The starting design is a helical minibinder of 81 residues, modelled against a DUF669 domain-containing protein from Bacillota.

Target: MANIWEKWDKNIDTAGLKDDVKKAAENKQEFKDVPKGKYEVKITKLELKASKKADEPMLACWMKIIAGEYKGQYVFYYQMLTTGFGIHVANDFLRSLESGVEIDFDNFKQYNDMLMDVAEAIETEKLEYVLDYGENDKGYKTYKIEDVFSDS

Starting binder: QSEEFVKELLSLAARFKAYLEEEIKKSGGEEREELLSALAKFLDQERRFKDGEISPEEFNQYLNSQMVKYYEGDEQEEAEQ

This is the structural model for those sequences.
Amino acid sequence: MANIWEKWDKNIDTAGLKDDVKKAAENKQEFKDVPKGKYEVKITKLELKASKKADEPMLACWMKIIAGEYKGQYVFYYQMLTTGFGIHVANDFLRSLESGVEIDFDNFKQYNDMLMDVAEAIETEKLEYVLDYGENDKGYKTYKIEDVFSDS
Amino acid sequence: QSEEFVKELLSLAARFKAYLEEEIKKSGGEEREELLSALAKFLDQERRFKDGEISPEEFNQYLNSQMVKYYEGDEQEEAEQ
């Protein structure tokens, strides 16, 4: 009588499972904390969204690292749009992207339309960036665009 | 104006405080302990802001960091989807 282990080995692709286990172990090591530093990045998300748990307005900007040791990993920039100063900070960041779109805040509908235009311009011109991912003297993360590249 | 910015910050702080208090009511175990610690830190930071020990800009940075932490989930996992 064949035991249950032999039955599983006959009916299951164990070579495929072995390979998948190895790949899972390798991928576990690919996602490390991104240290402070300068990175070449591509923006993969730029949007006005509501925060998941409090339904408050925020700018979400996802920057994928495209070269070096941390290639494929992300730096996430979120800015709450709940104070005039917070919107000013978001607008300064958006202006640094050099999309050619005029950056202003009138209301959230206009802001959403503007962000869609910024995202479209970035995609059309294939803009990429040097991000200085830093920390100020109070321990807060900083996100500064230091250079802009175009492949077109 | 500085006075307008302070008013905005106090309103924002009140909303974040209310969020933490509501989440504490729903929570238990380790999650509740973390939320109580976050509330305690918030109260200290708000006191320092009101006493002039930290600037409006510093308090805004603090609130922004906490709201991102507690209002959003794991961003790395989302990017992988």

The binder's third helix lies along target Y78, Q79, M80 and Y140, with Y71 and E72 reaching the target's K49 to E56 stretch. Its first helix meets target K53, E56 and T82 to F85, and its short fourth helix rests near target F31, W62 and F76. All structures and binding outcomes here are computed, and none is measured.

Q: Is the binder with N60T, Q61R and E75W a weaker or stronger partner for the target?

A: Much weaker, the prediction says. Originally N60 touches target F85, Q61 hydrogen-bonds to target N136, and E75 lies against target F76 and Y78. The variant cannot be placed reliably, and no one change can be blamed.

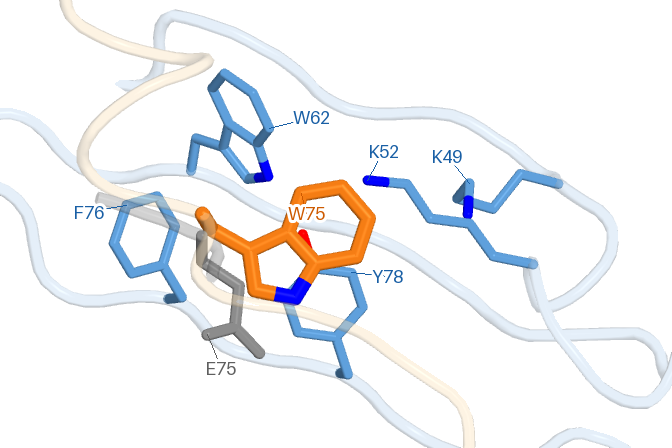
E75W near target K52, W62, F76 and Y78, with the old side chain gray, the new one orange and target residues blue. The close-ups each come from a single predicted structure, whose polar contacts are dashed; the text follows the consensus of the predictions, so the two can differ.

Q: What is the effect of S65Y with E78D?

A: Neutral, as computed. Y65 touches target Y140, as serine does. The shorter D78 keeps the salt bridge to target K52 but loses target W62. Neither change is kept.

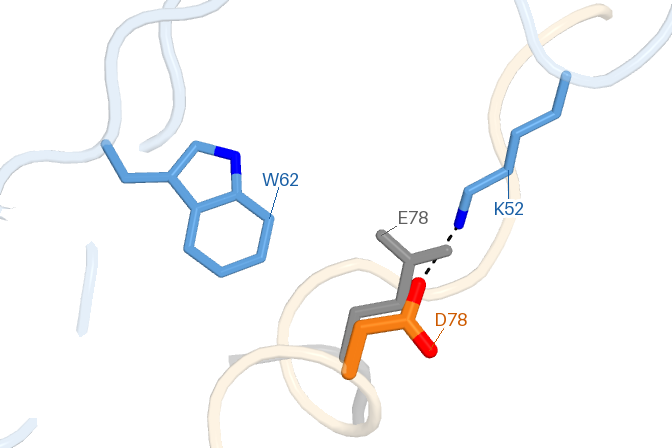
E78D with target K52 and W62.

Q: Do E21Q, E22D and M67F together strengthen, weaken or preserve binding?

A: They weaken it greatly, by this estimate. Binder E21 and E22 have no lasting target contact, while M67 rests against target M80. A rigid ring may fit there less well than flexible methionine, but the variant's placement is uncertain and M67F is not tested alone.

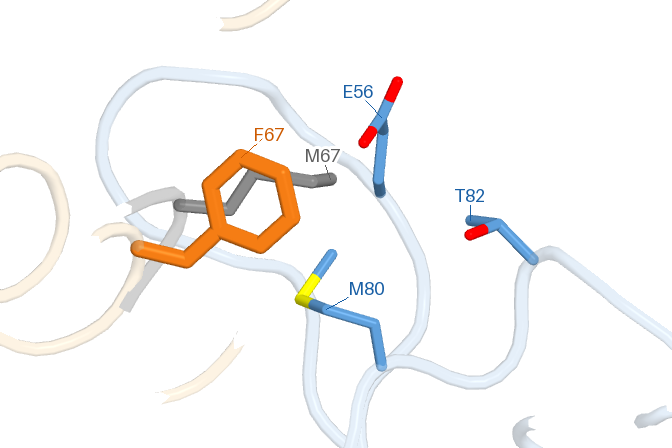
M67F with target E56, M80 and T82.

Q: Does R15Q affect how the binder binds?

A: It seems to: predicted binding weakens. R15, in the first helix, forms a salt bridge with target E56. Neutral glutamine cannot, which probably explains the loss, though the variant has no dependable structure to check.

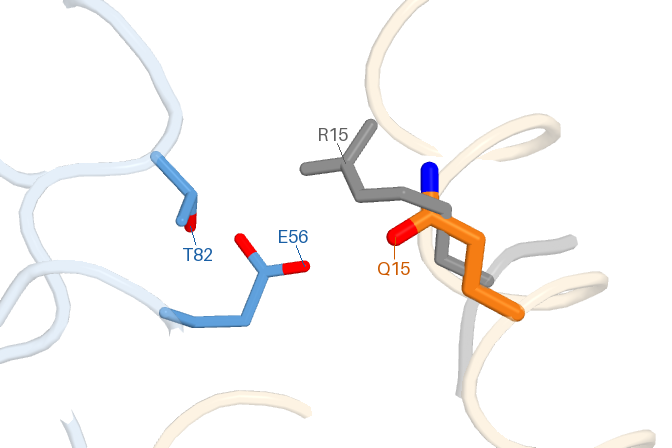
R15Q with target E56 and T82.

Q: After E8D and Q61N, does binding go down?

A: Yes, in the model it does. Binder E8 hydrogen-bonds to the backbone of target G84, and Q61 to target N136. Each replacement is a carbon shorter and may fall short of its partner, but the resulting arrangement is too uncertain to tell.

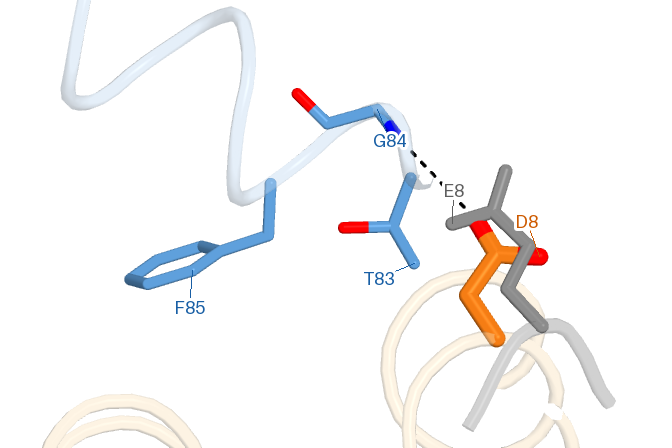
E8D with target T83, G84 and F85.

Q: Good or bad for binding: F5M?

A: Neither, it is predicted. Methionine takes over phenylalanine's contact with target F85, suggesting that this first-helix position does not need a ring. F5 stays.

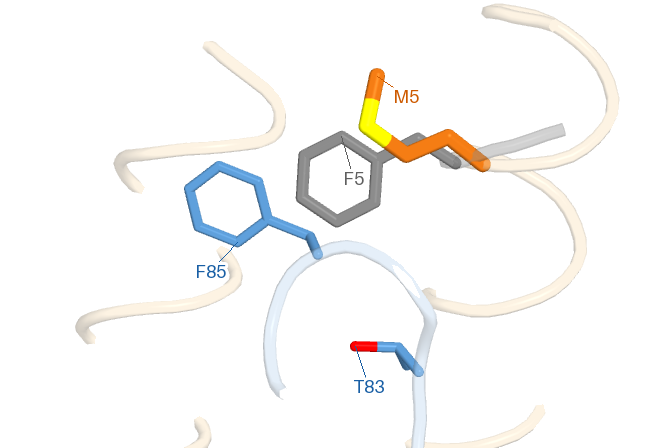
F5M with target T83 and F85.

Q: Do Q76L and E78Q make a weaker or stronger partner?

A: Weaker, by the prediction. In the fourth helix, Q76 touches target F31 and F76, and E78 pairs with target K52. Losing that charge pair could matter, but the changes come together and the variant's position is unresolved.

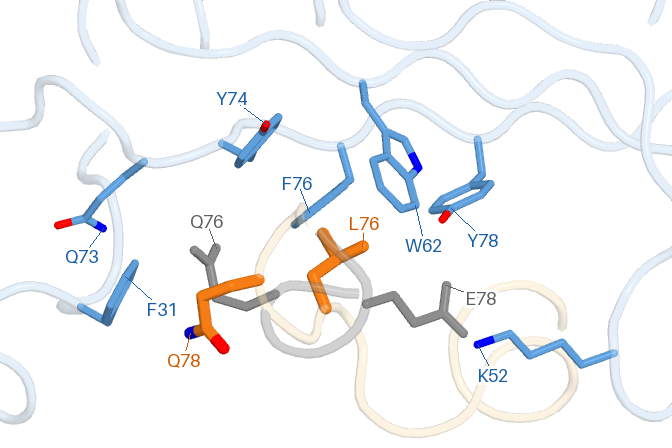
E78Q and Q76L, with the variant laid onto the earlier design's pose, near target F31, K52, W62 and F76.

Q: What is the effect of Y71W?

A: Neutral, as modelled. Tryptophan keeps the backbone hydrogen bonds to target K52 and K53 and still rests against target A54, E56 and M80, though not S51. Either large ring seems to serve, and the starting design remains the best design so far.

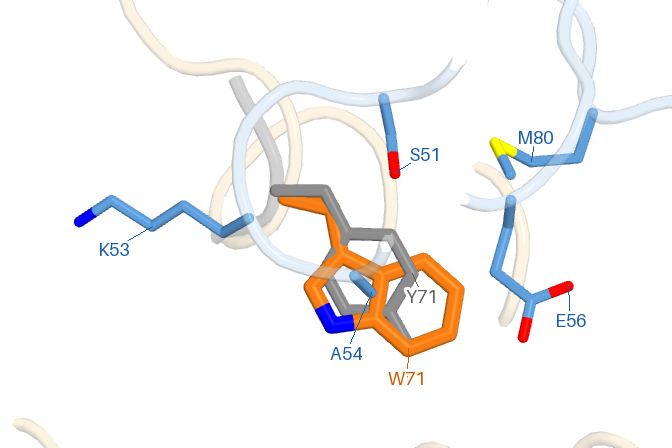
Y71W with target S51, K53, A54, E56 and M80.

Q: What is your best estimate for S65E with D74F?

A: They strengthen binding, by this estimate. E65 keeps serine's contact with target Y140 and also hydrogen-bonds to the backbone of target K141. Where D74 has no lasting partner, F74 meets the ring of target F76. Either gain could be responsible, and both changes carry forward.

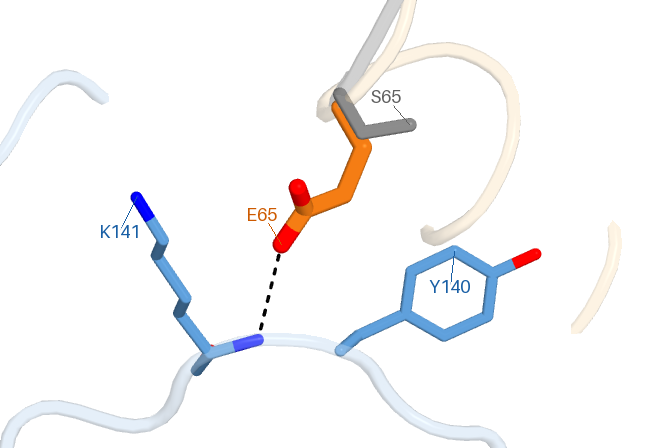
S65E with target Y140 and K141.

Q: Tell me whether N60K affects binding.

A: It seems to: computed binding weakens sharply. In the best design so far, N60 hydrogen-bonds to target T83 and touches target F85. The variant cannot be positioned with confidence, but a long, charged lysine plausibly suits this spot less than a compact amide.

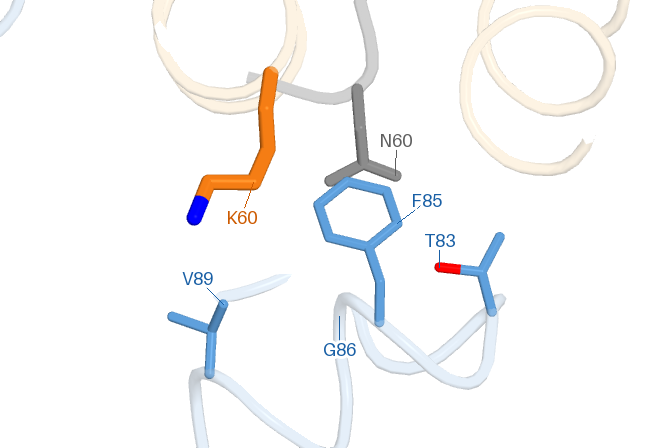
N60K with target T83, F85, G86 and V89.

Q: Does binding go down after N60R and Q76L?

A: Yes, the model has it falling steeply, with no trustworthy placement. The changes replace N60 beside target T83 and F85, and Q76 beside target Y74 and F76. Arginine may share lysine's problem, although Q76L also appears in an earlier weakened variant.

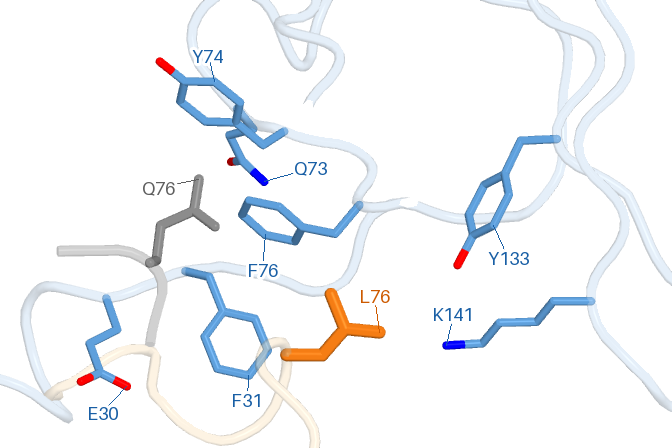
Q76L, with the variant laid onto the earlier design's pose, near target F31, Y74 and F76.

Q: Is Y19F good or bad for binding?

A: Good, by the prediction, and it is kept. This first-helix ring lies against target K53 with or without its hydroxyl. Phenylalanine may better suit the nonpolar stem of lysine, but the unchanged contacts do not explain the gain.

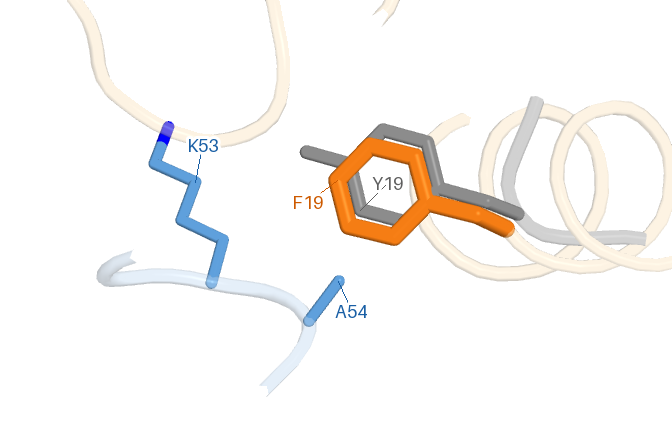
Y19F with target K53 and A54.

Q: With F5W and E72R, is the binder a weaker or stronger partner?

A: Far weaker, the model suggests, and its placement is unclear. F5 touches target F85, while E72 forms a salt bridge with target K49 and hydrogen-bonds to the backbone of target K52. Arginine would bring positive charge to these lysines, a likely cost, though the bulkier W5 may contribute.

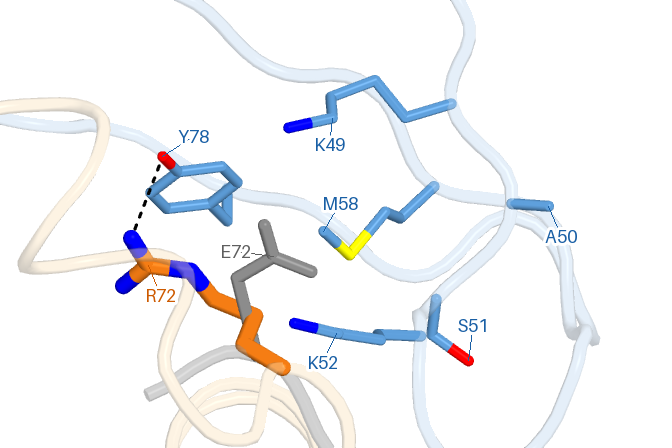
E72R with target K49, K52, M58 and Y78.

Q: What is the effect of R15Q plus Q61Y?

A: Negative, as computed. Q15 only grazes target E56, so the salt bridge is gone. Y61 keeps the contact with target Y140 and adds target F85, while binder Y71 loses target M80. The result echoes R15Q alone and leaves the worth of Y61 open.

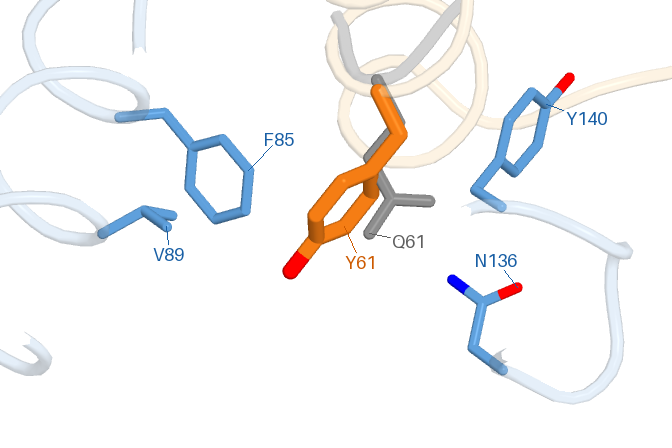
Q61Y with target F85, V89, N136 and Y140.

Q: Would you estimate that Q45M strengthens, weakens or preserves binding?

A: It strengthens it, by this estimate, and is kept. Both side chains at this second-helix position only brush target Y140, but binder E58 now settles against that ring. The benefit may be indirect.

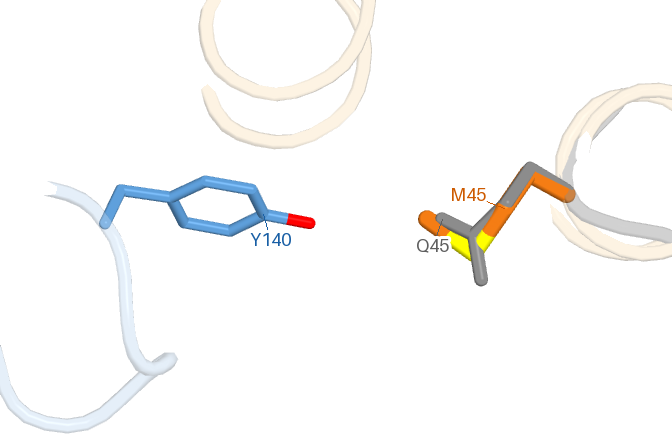
Q45M with target Y140.

Q: Do P56Y, Y70F and E75Y affect binding?

A: They seem to: predicted binding improves. Y56 reaches target F85, which proline does not, while binder F5 loses that contact. Position 70 stays marginal to target K53. Y75 trades a salt bridge with target K52 and contact with target W62 for a hydrogen bond to target K53, which also gains a salt bridge from binder E23. All three changes carry forward, sharing the credit.

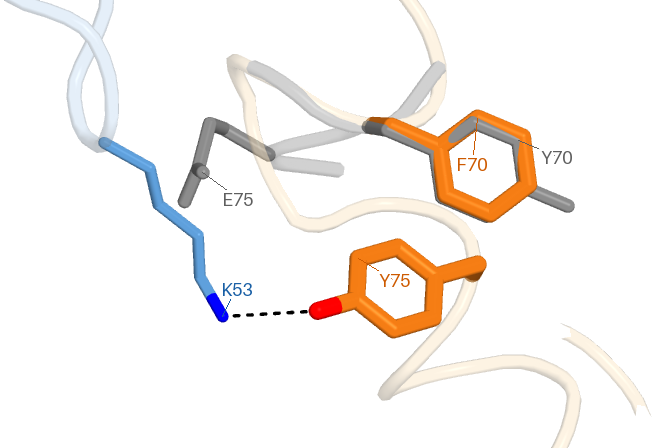
E75Y and Y70F near target K53, with the old binder laid onto the new pose.

Q: After L12A and D51A, is binding going down?

A: No, in the model it goes up, and both are kept. L12 rests against target T82 and T83, which A12 hardly reaches, and binder position 51 has no lasting contact either way. Alanine favors helices, which might help, but the contacts do not account for the gain.

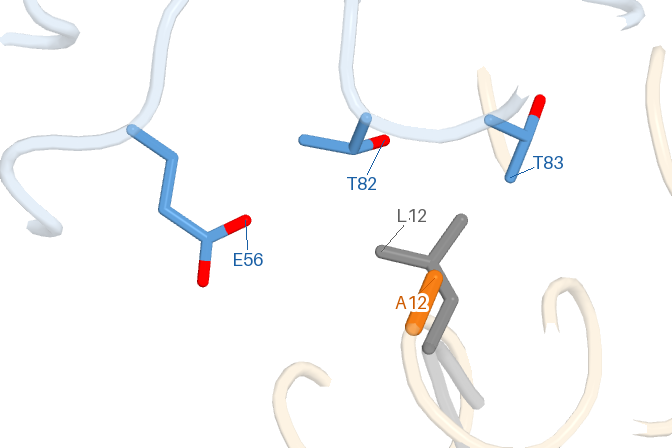
L12A with target E56, T82 and T83.

This last variant is the best overall, with a confidently modelled interface and far better predicted binding than the start. It carries L12A, Y19F, Q45M, D51A, P56Y, S65E, Y70F, D74F and E75Y.

Final binder: QSEEFVKELLSAAARFKAFLEEEIKKSGGEEREELLSALAKFLDMERRFKAGEISYEEFNQYLNEQMVKFYEGFYQEEAEQ

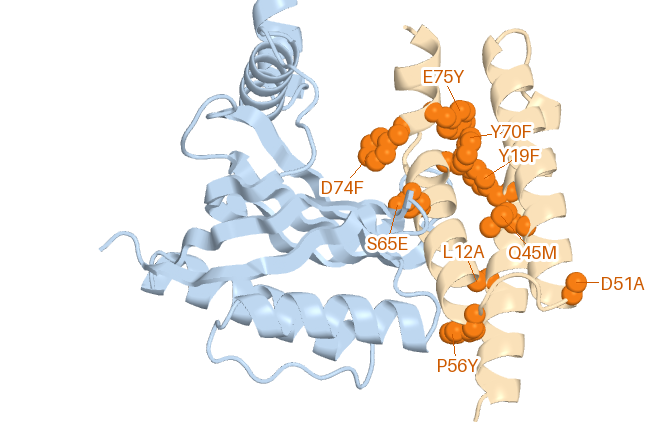
The final complex, with the target pale blue, the binder pale orange and side chains that differ from the start as orange spheres.

The predictions favor an interface built on the binder's third helix: compact N60 beside target F85, Q61 and N64 hydrogen-bonding to target N136 and Q79, M67 and V68 against target M80, and a large ring at 71. They favor matched charges, with binder R15 facing target E56 and binder E72 facing target K49, and phenylalanine at 19 against target K53. Methionine at 45 also helps in the model. Binder E65 near target K141, and rings at 56, 74 and 75 near target F85, Y78 and K53, are supported only in combination.

The clearest things to avoid are lysine at binder position 60 and loss of the charge at 15. With less certainty, since they come in combinations, the predictions also disfavor other replacements at 60, arginine at 72, phenylalanine at 67, leucine at 76 and shorter side chains at 8 and 61.